# Minibinder substitutions against a Nocardia pyrophosphatase

The target is a pyrophosphatase from Nocardia.

Target sequence: MGWAALTAELDAVSQRYAQHHGIQRTPEWFAMKIAEEAGELVQQFLAATGQGRSRGKSPAELSDSVDDEIADVICHALLLAHQRGTDIQTVIDRKWLRRTEPQ

Starting binder sequence: SDEDVRRLRELALEFVKSGRIDLGSVSEIYRIAEKLDPEELKKAVDAALDELAKKRPRAAAALRQIVDEKFRQGKFEAESVIIYLNIIMDLIND

The two are predicted to dock like this:
Amino acid sequence: MGWAALTAELDAVSQRYAQHHGIQRTPEWFAMKIAEEAGELVQQFLAATGQGRSRGKSPAELSDSVDDEIADVICHALLLAHQRGTDIQTVIDRKWLRRTEPQ
Amino acid sequence: SDEDVRRLRELALEFVKSGRIDLGSVSEIYRIAEKLDPEELKKAVDAALDELAKKRPRAAAALRQIVDEKFRQGKFEAESVIIYLNIIMDLIND
């Protein structure tokens, strides 16, 4: 599944959740959700590496929590990109992979 | 206690206005926050959101929705306070 197809599915899930809970998905909301999930990722990472509270979670549960937050960060970044009309693969090709015209 | 709630609110406001991550301040916020229930914790974050709203009302409105949803989920804890205060501090002190 390519980025566009995945993001469309994520947007449908996000829209249904927001509608159910009365959330206004403003541009600011999309951006702030990334910040929140990044903070949660750091907290879970610290817990998983013995630098924070485990709060009764097993090592396997702590590891799963980090992966969950990685997914949350990625999904919310894709939602912001979608809201902006960003072709994320093109940006990655240019910015990180240094792929330029005449591709 | 009422004193702990008042102290957390004061620390939260000082933290977001400071523009710097101070490990002593973060540790004190966390120490107090661990003793408080979600409603008491949310009061401190709401006070910081009110400060953000003076400068960036649309950002504050969006973040308030996020904070309110976390609270509704029953997942609002001491770590939540640190997460939201960091975001607010960054936005206030751009």

All structures and binding outcomes here come from computational prediction, not measurement.

## Ala62→Val/Lys70→Glu

In binder helix 4, Ala62 rests against target Glu28 and Trp29, and Lys70 forms a salt bridge with target Glu40. Incorporating Ala62→Val/Lys70→Glu is predicted to reduce affinity sharply. No reliable bound arrangement emerges, so the effects of added bulk and reversed charge cannot be separated. The starting design remains the baseline, the best design so far.

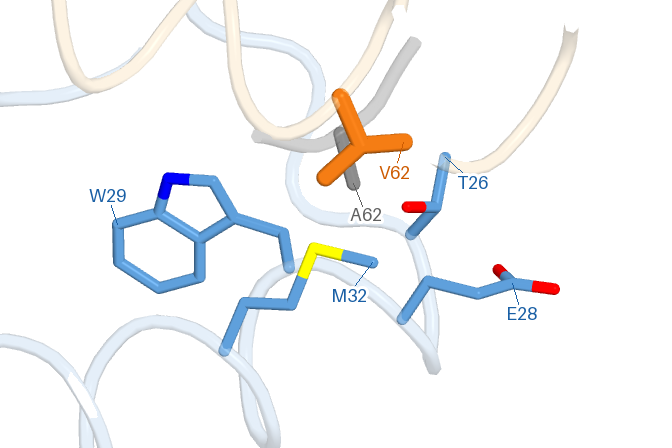
Ala62→Val near target Glu28 and Trp29, with the old side chain gray, the new one orange and target residues blue. The close-ups each come from a single predicted structure, whose polar contacts are dashed; the discussion ignores those that don't recur across predictions.

## Arg58→His

Binder Arg58, in helix 4, pairs with target Glu28. With Arg58→His applied, predicted binding is roughly maintained. Histidine only grazes Glu28, suggesting that the salt bridge contributes little. The baseline keeps arginine.

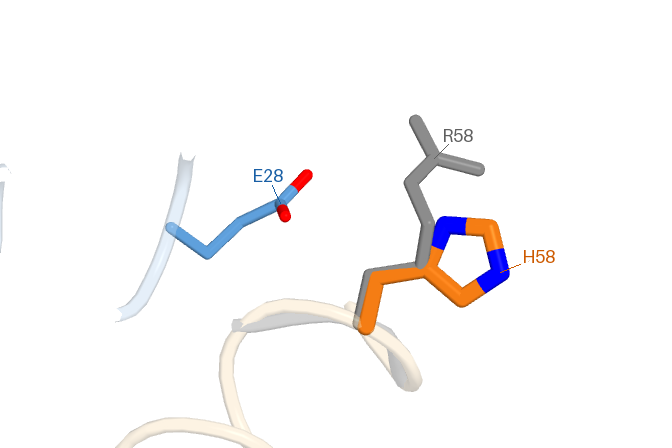
Arg58→His beside target Glu28.

## Lys70→Glu

This variant changes only binder Lys70, the partner of target Glu40. Its modelled effect is to weaken binding. The new carboxylate lies near target Glu36 and Glu40, and binder Tyr84 loses its hydrogen bond to Glu36. Repulsion has probably replaced attraction, and lysine stays.

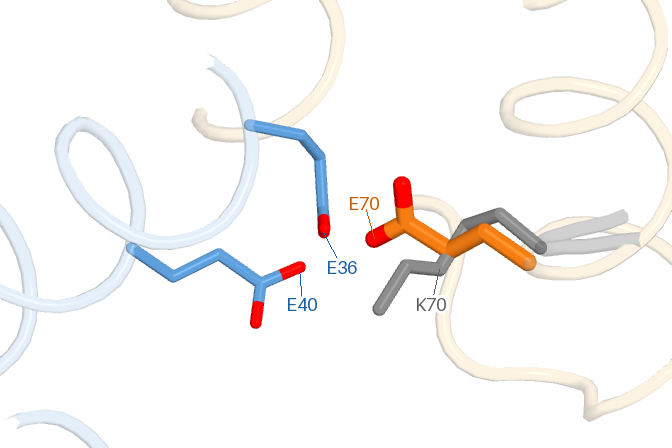
Lys70→Glu beside target Glu36 and Glu40.

## Glu79→Asp

Binder Glu79, in helix 5, lies against target Gln43 and forms salt bridges with the loop residues Arg53 and Arg55. With Glu79→Asp, the binder is predicted to outperform the baseline. Aspartate keeps these contacts and adds a backbone hydrogen bond to Gln43. The shorter acid may let the helix settle more closely. This variant becomes the baseline.

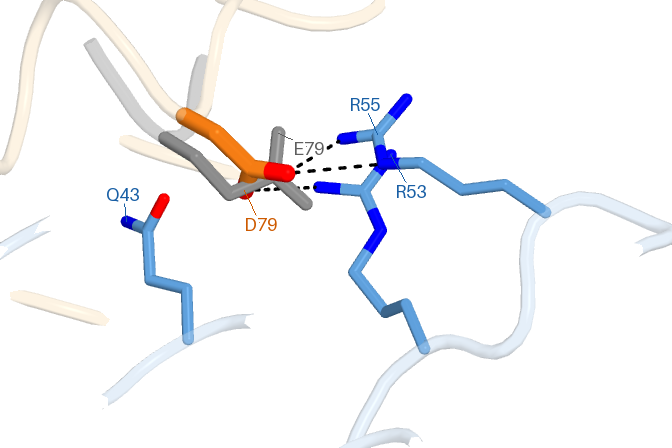
Glu79→Asp among target Gln43, Arg53 and Arg55.

## Glu69→Asp

Binder Glu69, in helix 4, hydrogen-bonds to target Tyr17 and packs against Tyr17 and Ile23. Glu69→Asp is expected to make the binder more potent. The contacts are unchanged and do not explain the gain, though a shorter side chain may have less flexibility to lose on binding. Asp69 joins the baseline.

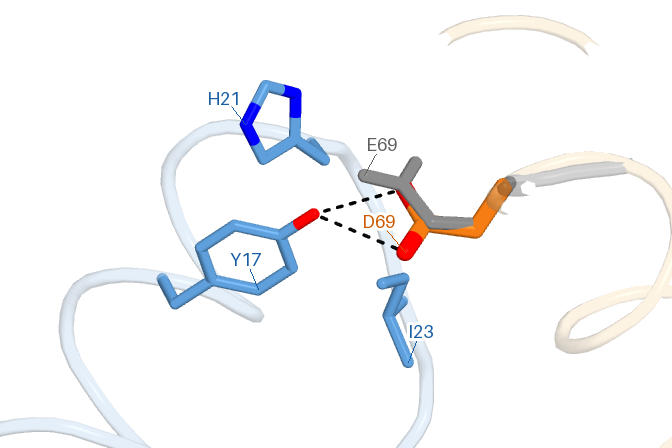
Glu69→Asp near target Tyr17, His21 and Ile23.

## Ala62→Leu

Binder Ala62 presents just a methyl group to target Glu28 and Trp29. Introduced here, leucine is a major setback for predicted binding. As with the variant containing Val62, no convincing complex forms. The helix probably lies too close to the target to admit a larger side chain, and alanine is retained.

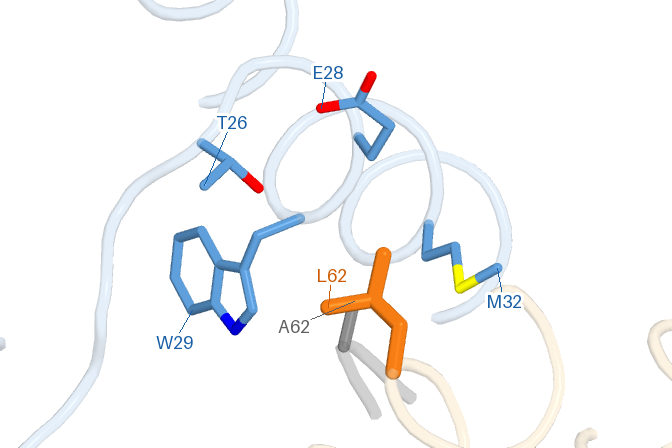
Ala62→Leu near target Glu28, Trp29 and Met32.

## Lys70→Met

Methionine has a similar reach to binder Lys70 but lacks the charge that pairs with target Glu40. Incorporating it lowers computed affinity greatly. Met70 only brushes target Glu36 and Glu40. Binder Ile87 gains contact with Glu36, while Tyr84 loses its hydrogen bond there. Since a neutral residue also fares poorly, the positive charge itself seems important. The baseline is unchanged.

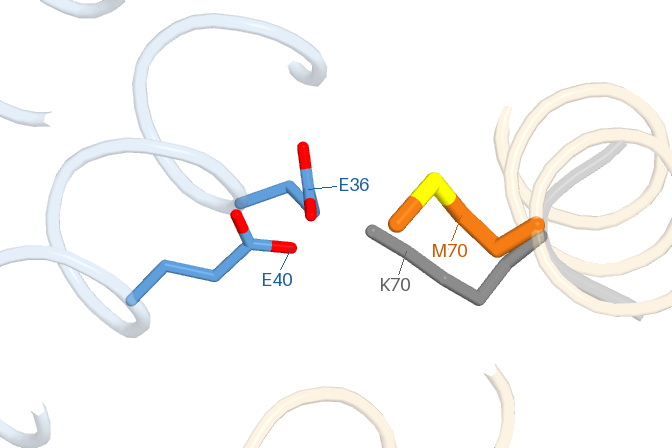
Lys70→Met beside target Glu36 and Glu40.

## Gln73→Met

Binder Gln73, in helix 4, hydrogen-bonds to target Tyr17. With Gln73→Met applied, binding is predicted to hold about steady. Methionine gives up the bond and scarcely meets the tyrosine. That bond appears dispensable, perhaps because binder Asp69 also engages Tyr17. The substitution is not carried forward.

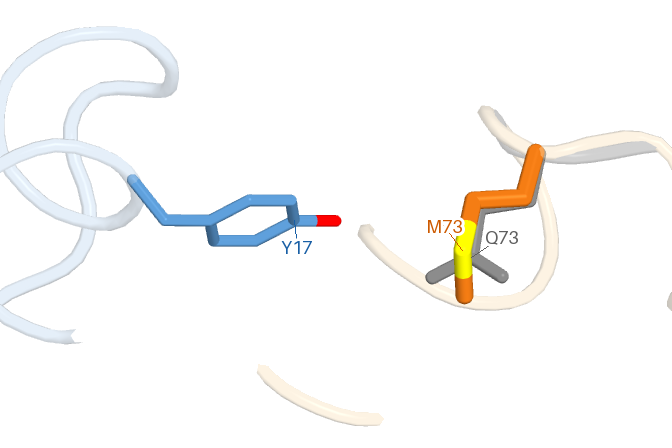
Gln73→Met beside target Tyr17.

## Glu34→Ser/Asp79→Phe

Binder Glu34, in helix 2, pairs with target Arg53, while Asp79 engages Arg53, Arg55 and Gln43. What this variant does to predicted binding is reduce it severely. Ser34 has no lasting target contact, and Phe79 keeps only the packing against Gln43. Binder Ile83 loses contact with target Glu36 and Gln43, though Leu63 gains packing against target Met32. Removing two acidic partners from the arginine loop is a likely cause, but neither substitution can be singled out. Both acids stay.

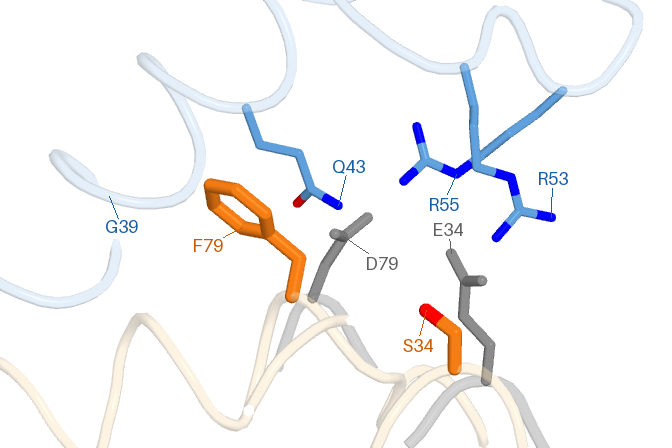
Glu34→Ser/Asp79→Phe near target Gln43, Arg53 and Arg55.

## Lys70→Asp

A short acid now replaces binder Lys70, which reaches to target Glu40. In the prediction, the binder falls far short of the baseline. Asp70 makes no stable target contact, and binder Tyr84 again loses its hydrogen bond to target Glu36 as Ile87 gains contact there. Glutamate, methionine and aspartate all lack the positive charge that this acidic patch seems to need. Lysine remains.

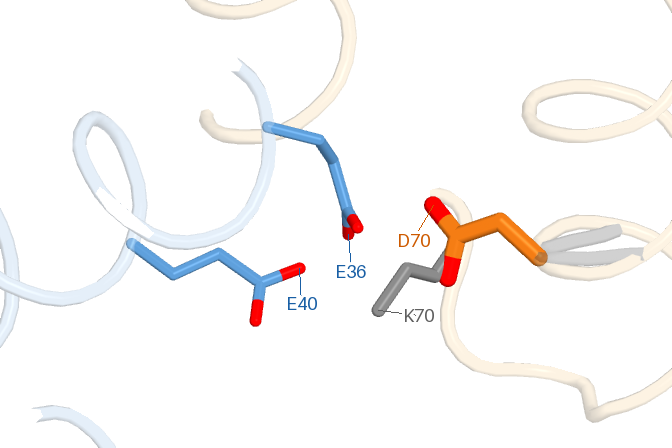
Lys70→Asp near target Glu36 and Glu40.

## Leu91→Met

Binder Leu91, in helix 5, packs against target Met32. Leu91→Met is expected to leave the binder about equally potent. Methionine preserves the contact, and binder Leu63 now also packs against Met32. Either hydrophobic side chain seems adequate, and the baseline keeps leucine.

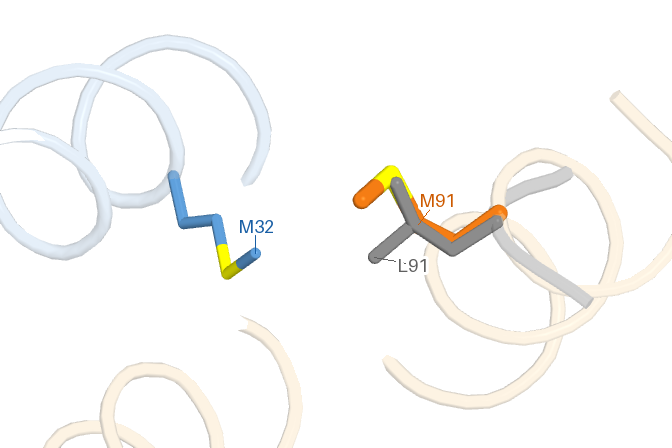
Leu91→Met beside target Met32.

## Asp79→Tyr

Binder Asp79 makes salt bridges to target Arg53 and Arg55 and a backbone hydrogen bond to Gln43. Introduced alone, tyrosine is a large setback for modelled binding. It lies against Gln43 and Arg55 but makes none of those polar interactions. Binder Ile83 loses contact with Gln43, while Leu63 gains packing against target Met32. Aromatic packing apparently cannot replace a compact acid here, so aspartate stays.

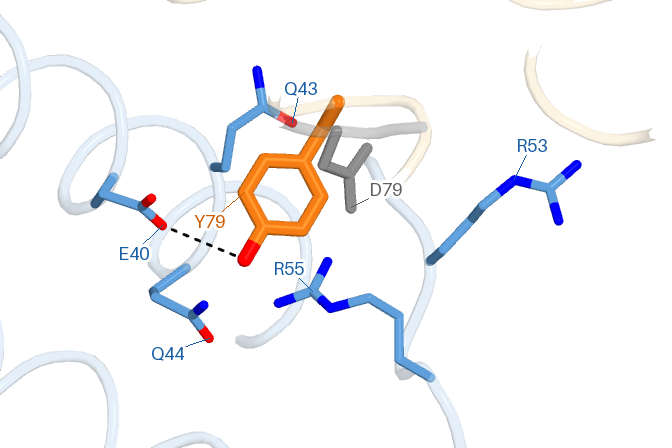
Asp79→Tyr among target Gln43, Arg53 and Arg55.

## Leu63→Asp

Binder Leu63, in helix 4, makes only glancing contact with target Met32. Incorporating Leu63→Asp is predicted to cut affinity drastically, and no dependable binding mode is found. So light a contact hardly explains this. Leucine may support the binder's own helix packing, which a charge would disturb. It is retained.

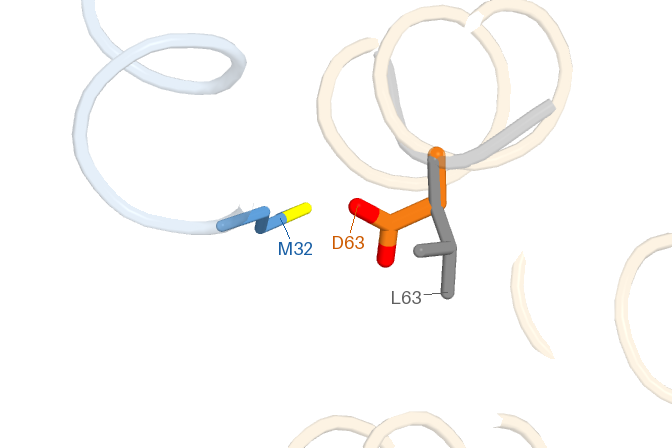
Leu63→Asp near target Met32, with the variant overlaid on the earlier design's pose.

## Leu63→Trp

This variant enlarges binder Leu63, at the edge of target Met32. With tryptophan in place, predicted binding is greatly reduced. Trp63 packs against target Met32 and Glu36, and binder Lys70 gains a salt bridge to Glu36. However, binder Ile83 and Tyr84 lose their contacts with Glu36, including the hydrogen bond. The large ring may displace helix 5. Leucine, which seems to fit in both size and hydrophobicity, stays.

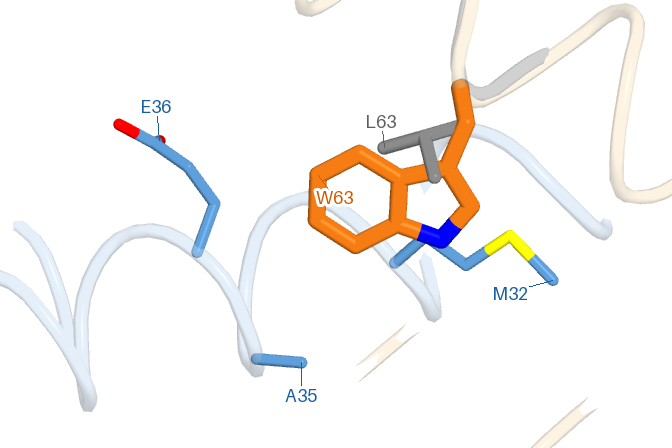
Leu63→Trp near target Met32, Ala35 and Glu36.

## Arg31→Asp/Ile83→Val

Binder Arg31, in helix 2, has no persistent target contact. Ile83, in helix 5, packs against target Glu36, Gly39, Glu40 and Gln43. The computed effect of this pair is to improve binding. Asp31 also makes no lasting contact, Val83 packs against just Glu36 and Gly39, and binder Lys70 gains a salt bridge to Glu36. Valine may fit the target helix more comfortably, or aspartate may better complement the arginine loop from a distance; their contributions are unresolved. Both enter the baseline.

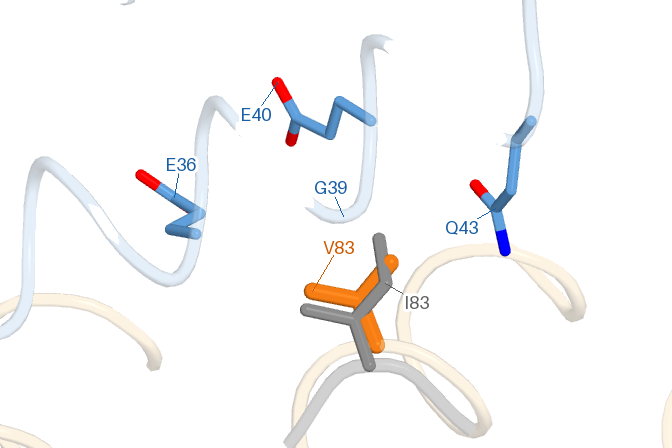
Ile83→Val near target Glu36, Gly39, Glu40 and Gln43.

## Ser27→Asp/Tyr30→Asp

In binder helix 2, Ser27 has no regular target contact and Tyr30 rests against target Arg53. With both replaced by aspartate, the binder is predicted to perform much like the baseline. Asp27 grazes Arg53, Asp30 makes a backbone hydrogen bond to it, and binder Asp31 now forms a salt bridge with it. Binder Asp79 and Val83 add packing against target Arg55 and Gln43, respectively. These gains may merely offset the lost tyrosine packing. Neither substitution is kept.

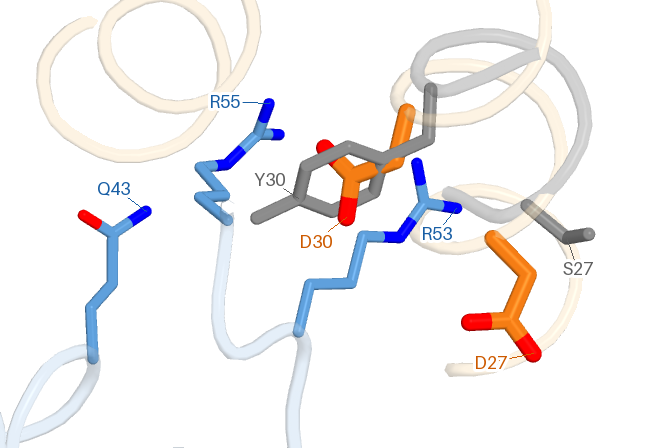
Ser27→Asp/Tyr30→Asp near target Gln43, Arg53 and Arg55.

## Tyr84→Phe

Binder Tyr84, in helix 5, packs against target Glu36 and hydrogen-bonds to it. Tyr84→Phe is expected to make the binder less potent. The ring still packs, but the hydrogen bond disappears with the hydroxyl, suggesting that this bond matters. Tyrosine stays.

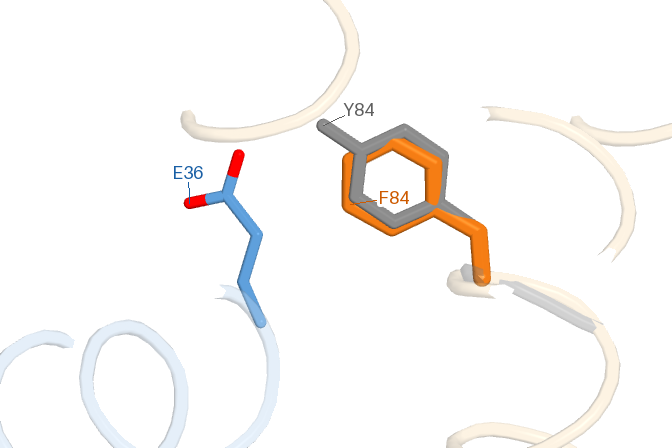
Tyr84→Phe beside target Glu36.

## The best design

The best design carries Arg31→Asp/Glu69→Asp/Glu79→Asp/Ile83→Val. It has a confidently modelled interface and is predicted to bind far better than the starting design.

Final binder sequence: SDEDVRRLRELALEFVKSGRIDLGSVSEIYDIAEKLDPEELKKAVDAALDELAKKRPRAAAALRQIVDDKFRQGKFEADSVIVYLNIIMDLIND

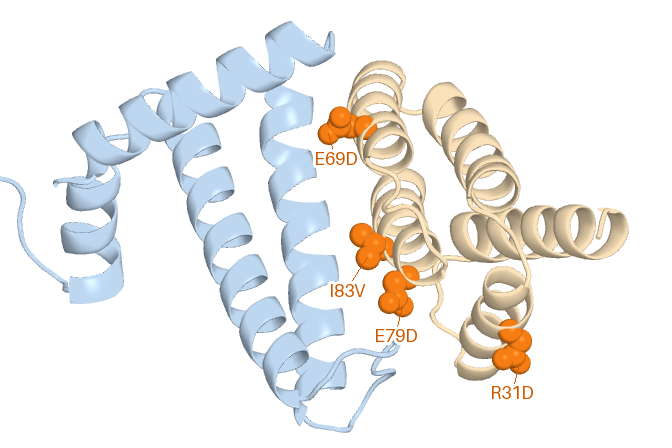
The final complex, with the target pale blue, the binder pale orange and side chains that differ from the start as orange spheres.

## What the target wants from a binder

The predictions favor charge matching at two sites. Target Glu36 and Glu40 suit a positive residue at binder position 70, alongside a hydrogen-bonding tyrosine at 84. The target's Arg53/Arg55 loop suits acids: in the final model, binder Glu34 pairs with both arginines, while Asp79 pairs with Arg55 and hydrogen-bonds to Gln43. Aspartate is preferred to glutamate at 79, and also at 69, facing target Tyr17.

The packing surface favors modest side chains: alanine at binder position 62, leucine at 63, and leucine or methionine at 91. Valine at 83 is favored in combination with Asp31. Binder Ile66 and Ile87 also pack against the target but are untested, while positions 58 and 73 each tolerate losing a polar contact.

The predictions argue against enlarging position 62, placing aspartate or tryptophan at 63, removing the positive charge at 70, putting an aromatic ring at 79, or dropping the hydroxyl at 84.